# Supplementary Note: Stepwise Mutation of a Minibinder Against a Carboxymuconolactone Decarboxylase Family Protein

The target is a bacterial carboxymuconolactone decarboxylase family protein.

Target sequence: MEKKITETKRLLHYTDKSIKEIAVVAALTAMGTATPQLKVHINAALNVGLTPEEISEIMILMSLYAGFPASLNGTFALKEVLEQRGSKK

Starting binder sequence: SKSRKELIPYIEIVIELLKRRIRLVKEMAEDAKGDKKKKLKKAIKKERKLLKRVRKLYEEVKKSPDDEKKVERLEKELDEIIREISRIRVN

Modelled complex:
Amino acid sequence: MEKKITETKRLLHYTDKSIKEIAVVAALTAMGTATPQLKVHINAALNVGLTPEEISEIMILMSLYAGFPASLNGTFALKEVLEQRGSKK
Amino acid sequence: SKSRKELIPYIEIVIELLKRRIRLVKEMAEDAKGDKKKKLKKAIKKERKLLKRVRKLYEEVKKSPDDEKKVERLEKELDEIIREISRIRVN
Repeated sequence: MEKKITETKRLLHYTDKSIKEIAVVAALTAMGTATPQLKVHINAALNVGLTPEEISEIMILMSLYAGFPASLNGTFALKEVLEQRGSKK
Repeated sequence: SKSRKELIPYIEIVIELLKRRIRLVKEMAEDAKGDKKKKLKKAIKKERKLLKRVRKLYEEVKKSPDDEKKVERLEKELDEIIREISRIRVN
């Protein structure tokens, strides 16, 4: 009993910032109601090492699971973030 | 609503995203069997027809003068195509 609970706690404490940011970007894209928050987390995903191409694959997948309008909105959010990052400095 | 200058690159993204969605559905169909495979093949056929419609619309927008009323009509047609894509269920 005690060893099982300790293993479960270990699993719940597993943290990988890139996996968390993938999940947040996908969820916000699917929801479609919080574009500023989506852009914040696209930035966070890029900062933890996801490439623009990897984030684009999330948007392509959302065209199947969240619908084409949500996917298109997410694709443009990504494009806008990349433009803003490219114009800084 | 978008100006003609804004609508052109917007349609380009719609086309590329739809091409990538079709590719993904084709991969799903290759792995599927029976009724699921038949449903996916029908979806691919419908999406390819919609891709042709978006491409024709893209050419029409590029040929059009920057007339606010005509551009608005073309944007509404694009919105309808996007809604049609969303009605095609593949999962």

All structures, and all gains, losses and neutral results described here, are computational estimates rather than measurements.

## Step 1: I13V

I13 sits on helix 1 of the binder, where its side chain rested against F76 of the target. The mutation replaced it with valine, which is also hydrophobic but one carbon smaller. I13V in the binder is expected to raise affinity for the target, and the variant became the working design. In the model, V13 kept F76 and also reached K79. The extra contact may contribute, but so small a change does not fully explain the predicted gain.

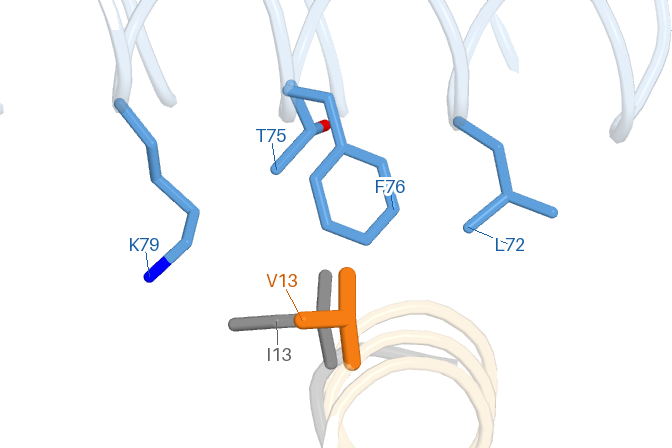
Close-up of I13V, with the old side chain in gray, the new one in orange and target residues L72, T75, F76 and K79 in blue. Dashes in these pictures mark polar contacts in a single prediction; the description keeps to bonds found in a majority of the models.

## Step 2: V14S/S86D

Two binder positions changed together. V14, on helix 1, lay against F68 and L72 of the target. S86, on helix 3, used its side chain to hydrogen-bond to the backbone of F68. Predicted binding strength for the V14S/S86D variant seems higher than for the working design, so both mutations were carried forward. S14 kept only slight contact with F68 and L72, whereas D86 held the hydrogen bond and added contact with G67. The longer, charged aspartate may suit this exposed backbone better than serine, but the two mutations were not separated, and neither can be given the credit.

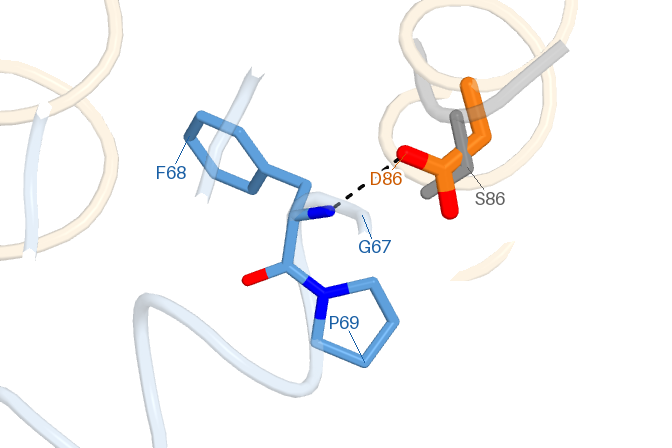
Close-up of S86D beside target residues G67, F68 and P69.

## Step 3: L17F

L17 is a helix 1 residue of the binder that nestled among I60, F68, S71 and L72 of the target. Phenylalanine kept the position hydrophobic but made it larger and aromatic. The computed verdict on L17F is reduced binding, by a large margin, and the working design was retained. F17 touched everything leucine had, plus M59 and S63, so lost contact at this position is not the explanation. The likelier problem is bulk: the ring may be too large for a space that leucine fills well.

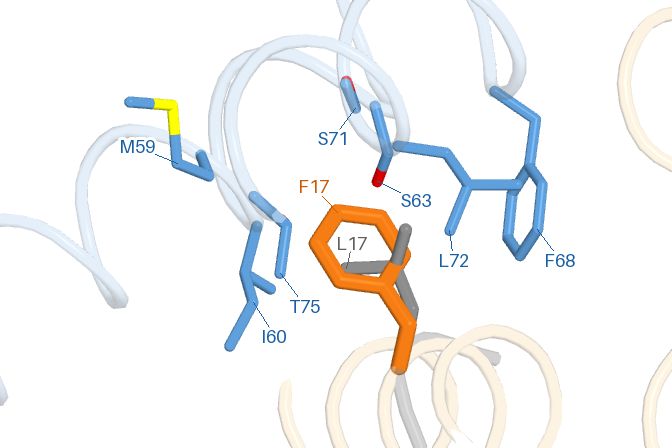
Close-up of L17F among target residues M59, I60, S63, F68, S71, L72 and T75.

## Step 4: L18I/D86V

L18, on helix 1 of the binder, lay against F68 of the target. D86, on helix 3, touched G67 and hydrogen-bonded through its side chain to the backbone of F68. Here leucine became isoleucine and aspartate became valine. L18I/D86V is predicted to render the binder far less potent at binding the target, and it was not kept. Neither new side chain was placed reliably in the model, so the contacts offer little explanation. One plausible factor is that valine's side chain cannot form the hydrogen bond that aspartate made, though the share of L18I remains unknown.

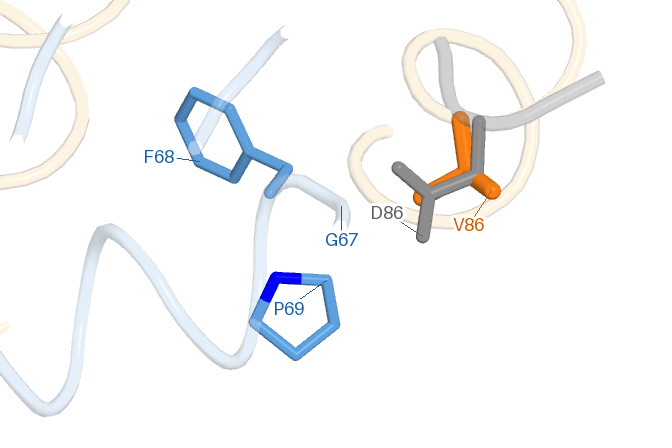
Close-up of D86V near target residues G67, F68 and P69.

## Step 5: L18F/R20W

This pair again involved L18, in contact with F68 of the target, together with R20, also on helix 1. R20 formed a salt bridge with the target's E57 and lay against I60. The replacements were both aromatic. L18F/R20W in the binder is expected to lower affinity for the target severely, and the working design stood. F18 still met F68 and W20 still met I60, but the salt bridge was gone. Uncharged tryptophan cannot replace arginine's attraction to E57, which probably accounts for part of the loss; the effect of L18F cannot be separated from it.

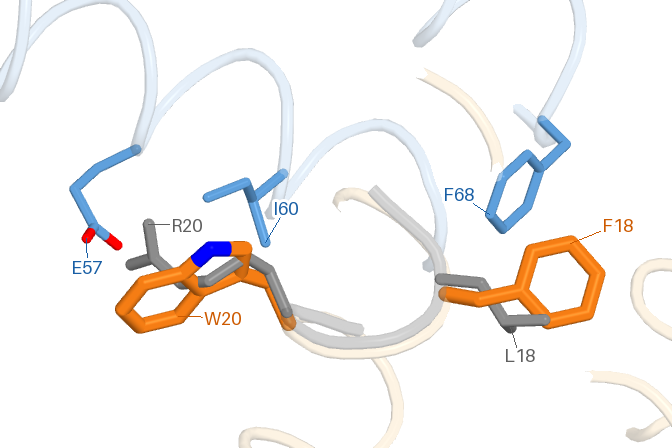
Close-up of R20W and L18F with target residues E57, I60 and F68.

## Step 6: R21D/L24I

R21 and L24 both lie on helix 1 of the binder. The side chain of R21 hydrogen-bonded to the backbone of S63 in the target and lay along L64, while L24 touched L61 and L64. The first mutation reversed a charge, and the second changed only the shape of a hydrophobic residue. Predicted binding strength for the R21D/L24I variant seems far lower than for the working design, which remained in place. D21 still hydrogen-bonded to S63 but lost L64, I24 lost L61, and V90 of the binder moved off L64. Aspartate is shorter than arginine, which may explain its lost contact, although the two mutations cannot be ranked.

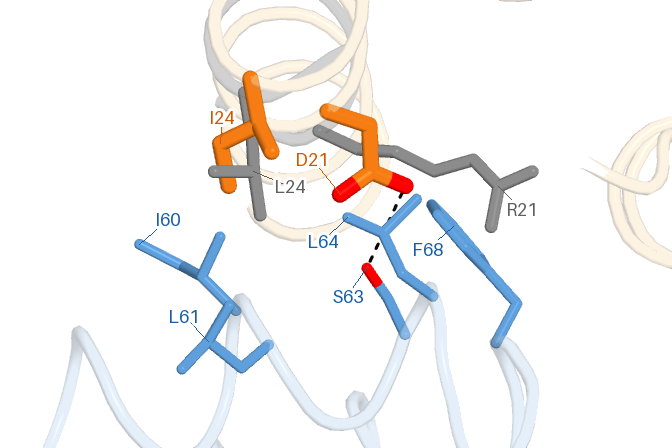
Close-up of R21D and L24I with target residues I60, L61, S63, L64 and F68.

## Step 7: S14L/R20K

S14 made slight contact with F68 and L72 of the target, and R20 held its salt bridge to E57 alongside its contact with I60. Leucine restored a hydrophobic side chain at position 14, while lysine preserved the positive charge at position 20. The computed verdict on S14L/R20K is reduced binding, and neither mutation was adopted. L14 settled firmly against F68 and L72, and K20 kept I60, but the model no longer showed a salt bridge to E57. Losing that pairing may outweigh the added hydrophobic contact, though the pair was tested only together.

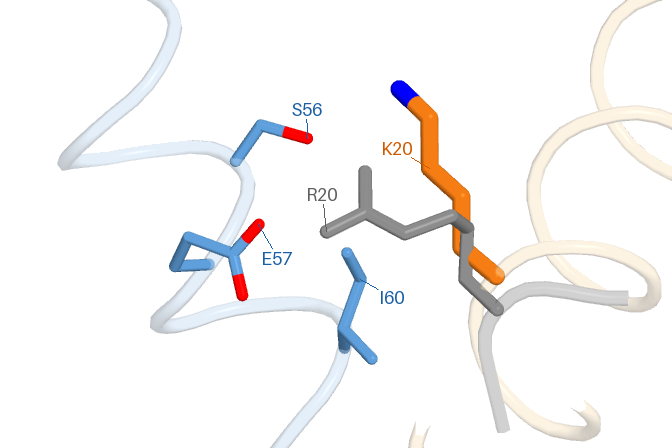
Close-up of R20K with target residues S56, E57 and I60.

## Step 8: D86Y

D86, on helix 3 of the binder, touched G67 of the target, and its side chain hydrogen-bonded to the backbone of F68. Tyrosine is larger, aromatic and uncharged, but still carries a polar hydroxyl. D86Y is predicted to render the binder far less potent at binding the target, so aspartate stayed. Y86 lost both the hydrogen bond and G67, keeping only marginal contact with P69. With a single mutation at the interface, the loss can be assigned to this position, and the missing hydrogen bond is its most likely cause.

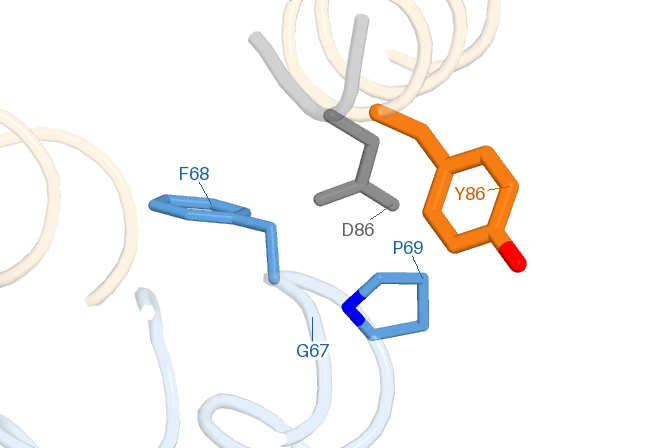
Close-up of D86Y beside target residues G67, F68 and P69.

## Step 9: I85D

I85 neighbors D86 on helix 3 of the binder and rested against the ring of F68 in the target. The mutation put a shorter, negatively charged side chain there. I85D in the binder is expected to lower affinity for the target by a wide margin, and isoleucine was retained. D85 made only fleeting contact with F68. A charged group is a poor substitute for a hydrophobic one against an aromatic ring, which probably explains the result.

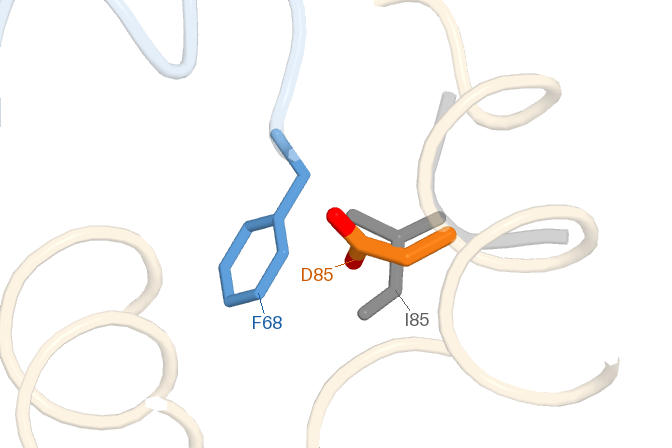
Close-up of I85D facing target residue F68.

## Step 10: I85H

The same isoleucine, with the same contact to F68 of the target, was next replaced by histidine, which is polar but has a ring of its own. Predicted binding strength for the I85H variant seems far lower than for the working design, which was left unchanged. H85 still lay against F68, so contact alone does not account for the drop. Histidine's polarity is a reasonable suspect.

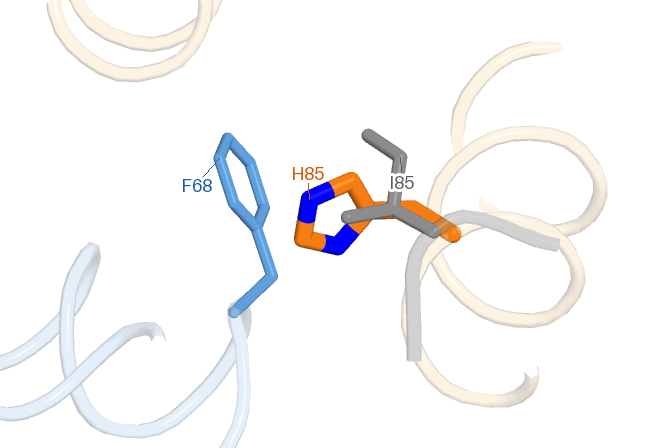
Close-up of I85H facing target residue F68.

## Step 11: V13L/R21Y

V13, on helix 1 of the binder, touched L72, T75, F76 and K79 of the target. R21, two turns along the same helix, hydrogen-bonded to the backbone of S63 and lay along L64. Leucine enlarged the first side chain, and tyrosine replaced the charge of the second with an aromatic ring. The computed verdict on V13L/R21Y is strongly reduced binding, and the pair was dropped. L13 kept T75 and F76 but lost L72 and K79. Y21 touched S63, L64 and F68 without the hydrogen bond. That missing bond may matter, but the design does not show which mutation did more harm.

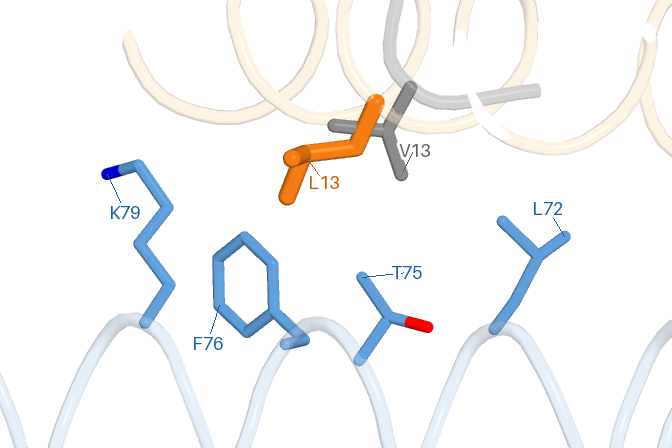
Close-up of V13L with target residues L72, T75, F76 and K79.

## Step 12: L18G

L18 on helix 1, in contact with F68 of the target, was reduced to glycine, which has no side chain beyond a hydrogen. L18G is predicted to render the binder less potent at binding the target, and leucine was kept. G18 scarcely met F68. R21 and L24 of the binder picked up new contacts nearby, but these evidently did not compensate in the prediction. Loss of leucine's hydrophobic bulk is the simplest explanation.

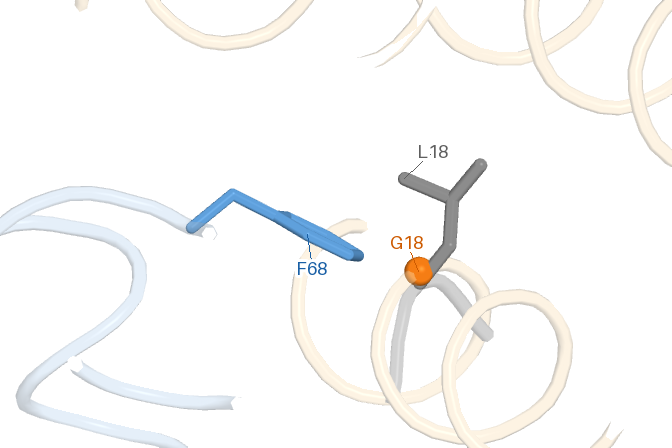
Close-up of L18G near target residue F68.

## Step 13: Y10F/R21Y

Y10, near the start of helix 1 in the binder, lay against L72 and F76 of the target. R21 still made its side-chain hydrogen bond to the backbone of S63 and its contact with L64. Phenylalanine removed only the hydroxyl from position 10, while tyrosine again replaced the arginine. Y10F/R21Y in the binder is expected to lower affinity for the target, and the working design persisted. F10 kept both of its contacts. Y21 gained F68 but lost the hydrogen bond, which points toward position 21 as the source of the loss without proving it.

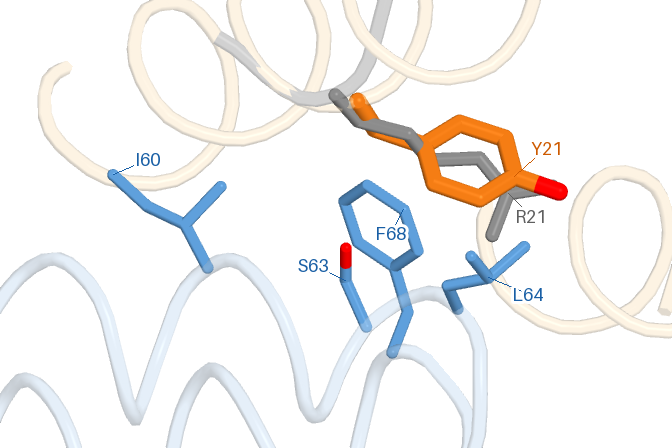
Close-up of R21Y with target residues I60, S63, L64 and F68.

## Step 14: L17K

L17, surrounded by I60, F68, S71 and L72 of the target, was replaced by lysine, a longer side chain with a positive charge at its tip. Predicted binding strength for the L17K variant seems lower than for the working design, and leucine remained. K17 still touched I60, F68 and L72, and it gained both contact and a hydrogen bond with T75. The new bond was apparently not enough, perhaps because a charged group is costly to bury among hydrophobic residues.

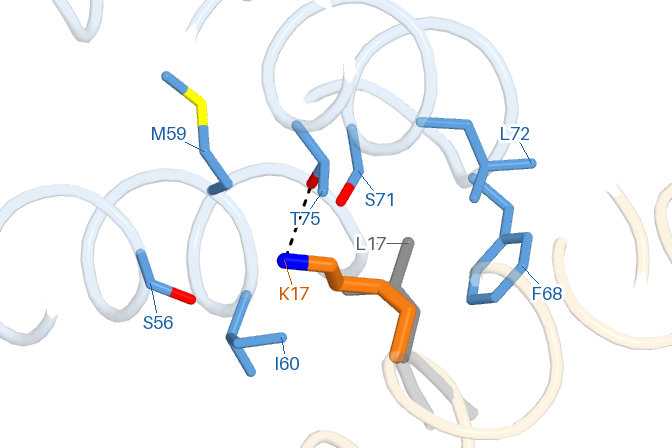
Close-up of L17K among target residues S56, M59, I60, F68, S71, L72 and T75.

## Step 15: V13M

V13 of the binder, in contact with L72, T75, F76 and K79 of the target, was exchanged for methionine, which is longer, flexible and still hydrophobic. The computed verdict on V13M is improved binding, and the variant became the new working design. M13 kept L72, T75 and F76 but lost K79. Elsewhere in the binder, R20 gained a hydrogen bond to S56, L24 reached I60 and M28 reached L64. These additional contacts may underlie the predicted gain, since position 13 itself gained none.

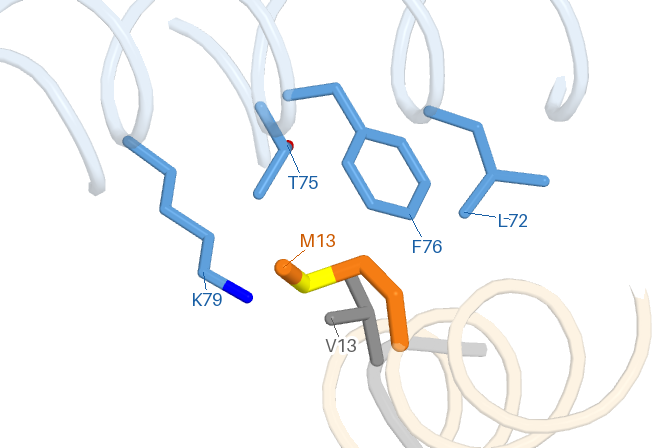
Close-up of V13M with target residues L72, T75, F76 and K79.

## Step 16: I85V

I85, resting against F68 of the target, was trimmed to valine, a hydrophobic residue one carbon smaller. I85V is predicted to render the binder less potent at binding the target, so isoleucine stayed. V85 made only slight contact with F68. The shorter side chain probably covers the ring less well.

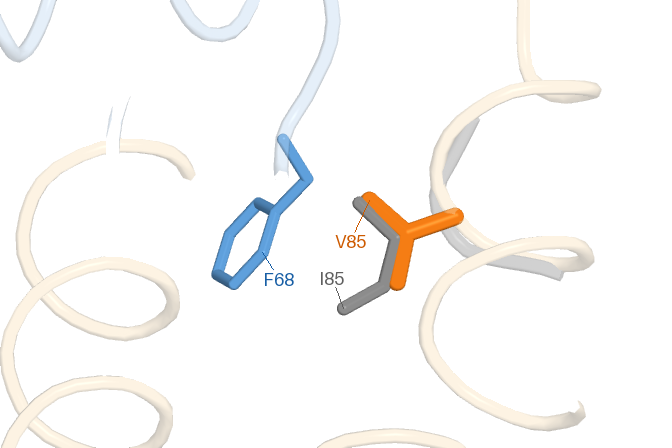
Close-up of I85V facing target residue F68.

## Step 17: Y10K

Y10, in contact with L72 and F76 of the target, became lysine, which exchanges an aromatic ring for a flexible, charged chain. Y10K in the binder is expected to lower affinity for the target, and tyrosine was kept. K10 retained L72 but lost F76, while S14 of the binder gained contact with F68. Losing the aromatic ring beside F76 is the likely reason.

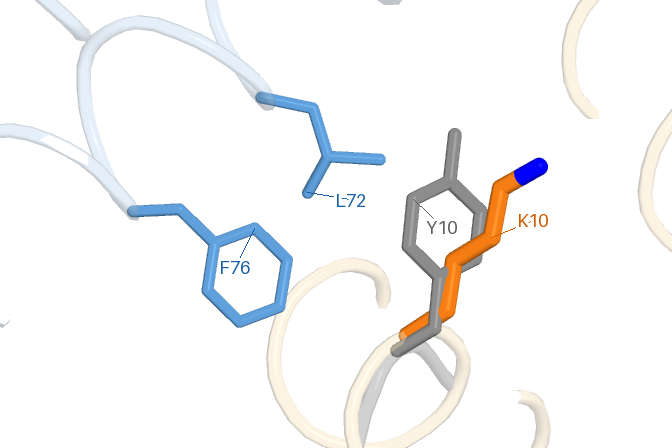
Close-up of Y10K near target residues L72 and F76.

## Step 18: K5A

K5 lies near the start of helix 1 in the binder and had no lasting contact with the target. Alanine removed its charge and most of its length. Predicted binding strength for the K5A variant seems level with that of the working design, which was not replaced. A5 had no lasting contact either, consistent with a position outside the interface.

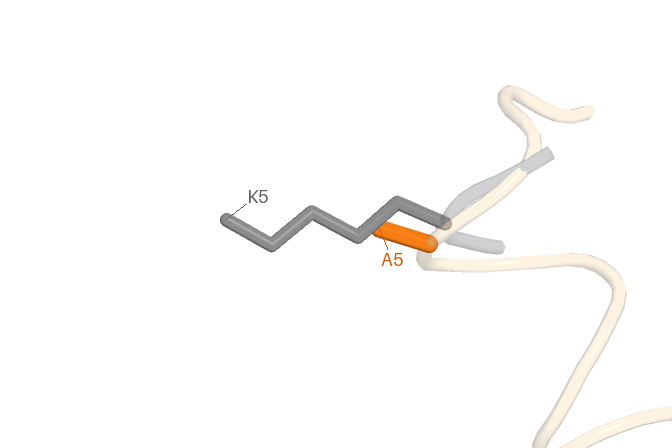
Close-up of K5A, with no target residue near enough to be drawn.

## Step 19: I85N/V90T

I85 lay against F68 of the target, and V90, in the loop after helix 3, touched L64. Both binder residues were replaced by polar ones. The computed verdict on I85N/V90T is strongly reduced binding, and the working design was left as it stood. N85 retained only slight contact with F68, T90 still met L64, and the neighboring N91 lost Y65. Polar asparagine is a poor match for the F68 ring, but V90T may also have contributed.

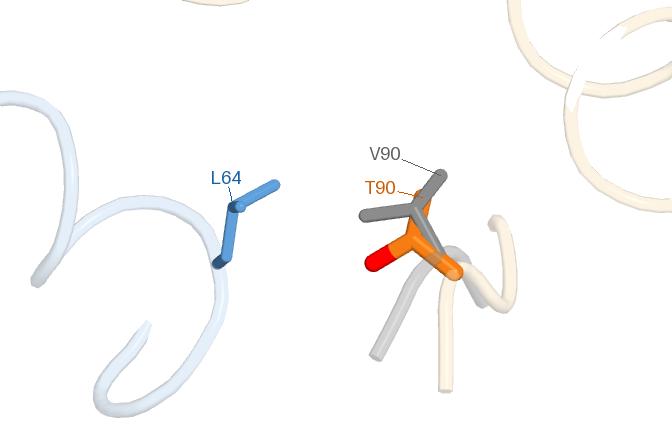
Close-up of V90T beside target residue L64.

## Final design

The best design overall was the V13M variant from step 15. It differs from the starting binder by I13M/V14S/S86D and is predicted to bind far better.

Final binder sequence: SKSRKELIPYIEMSIELLKRRIRLVKEMAEDAKGDKKKKLKKAIKKERKLLKRVRKLYEEVKKSPDDEKKVERLEKELDEIIREIDRIRVN

In its modelled interface, R20 forms a salt bridge with E53 of the target and a hydrogen bond with S56, while R23 forms a salt bridge with E57.

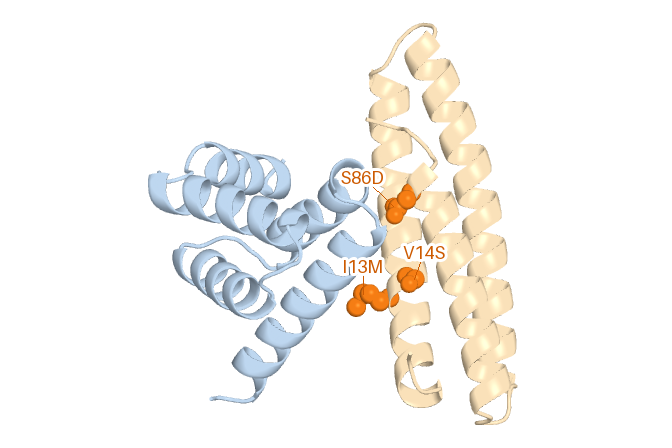
The whole final complex, with the target in pale blue, the binder in pale orange and the side chains that differ from the start shown as orange spheres.

## What this target wants from a binder

The predictions favor a helix 1 that presents a hydrophobic face to the target, flanked by positive charge. Position 17 is best left as leucine: larger phenylalanine and charged lysine were both predicted to weaken binding despite making ample contact. Position 18 also favors leucine against F68, since glycine was worse on its own; isoleucine and phenylalanine failed only alongside other mutations. At position 10, tyrosine is preferred to lysine, while phenylalanine remains unresolved. Position 13 favors an unbranched, flexible hydrophobic side chain, with methionine ahead of valine and valine ahead of isoleucine. Leucine there was tested only with R21Y.

Arginine is the safer choice at positions 20 and 21, where it can meet the target's acidic residues and the backbone of S63, respectively. Every replacement was predicted to be worse, but each came with a second mutation, so this advice is provisional.

On helix 3, position 85 calls for isoleucine against F68. Valine was worse, aspartate and histidine were far worse, and asparagine was far worse in combination. At position 86, aspartate is favored for its side-chain hydrogen bond to the backbone of F68; tyrosine lost that bond and much of the predicted affinity. Aspartate's advantage over the original serine is less certain, because it arrived together with V14S.

Overall, the predictions advise against placing polar or charged groups against F68, overfilling the space around L17, or counting contacts as proof of better binding. Positions that do not touch the target, such as 5, appear to offer little to gain.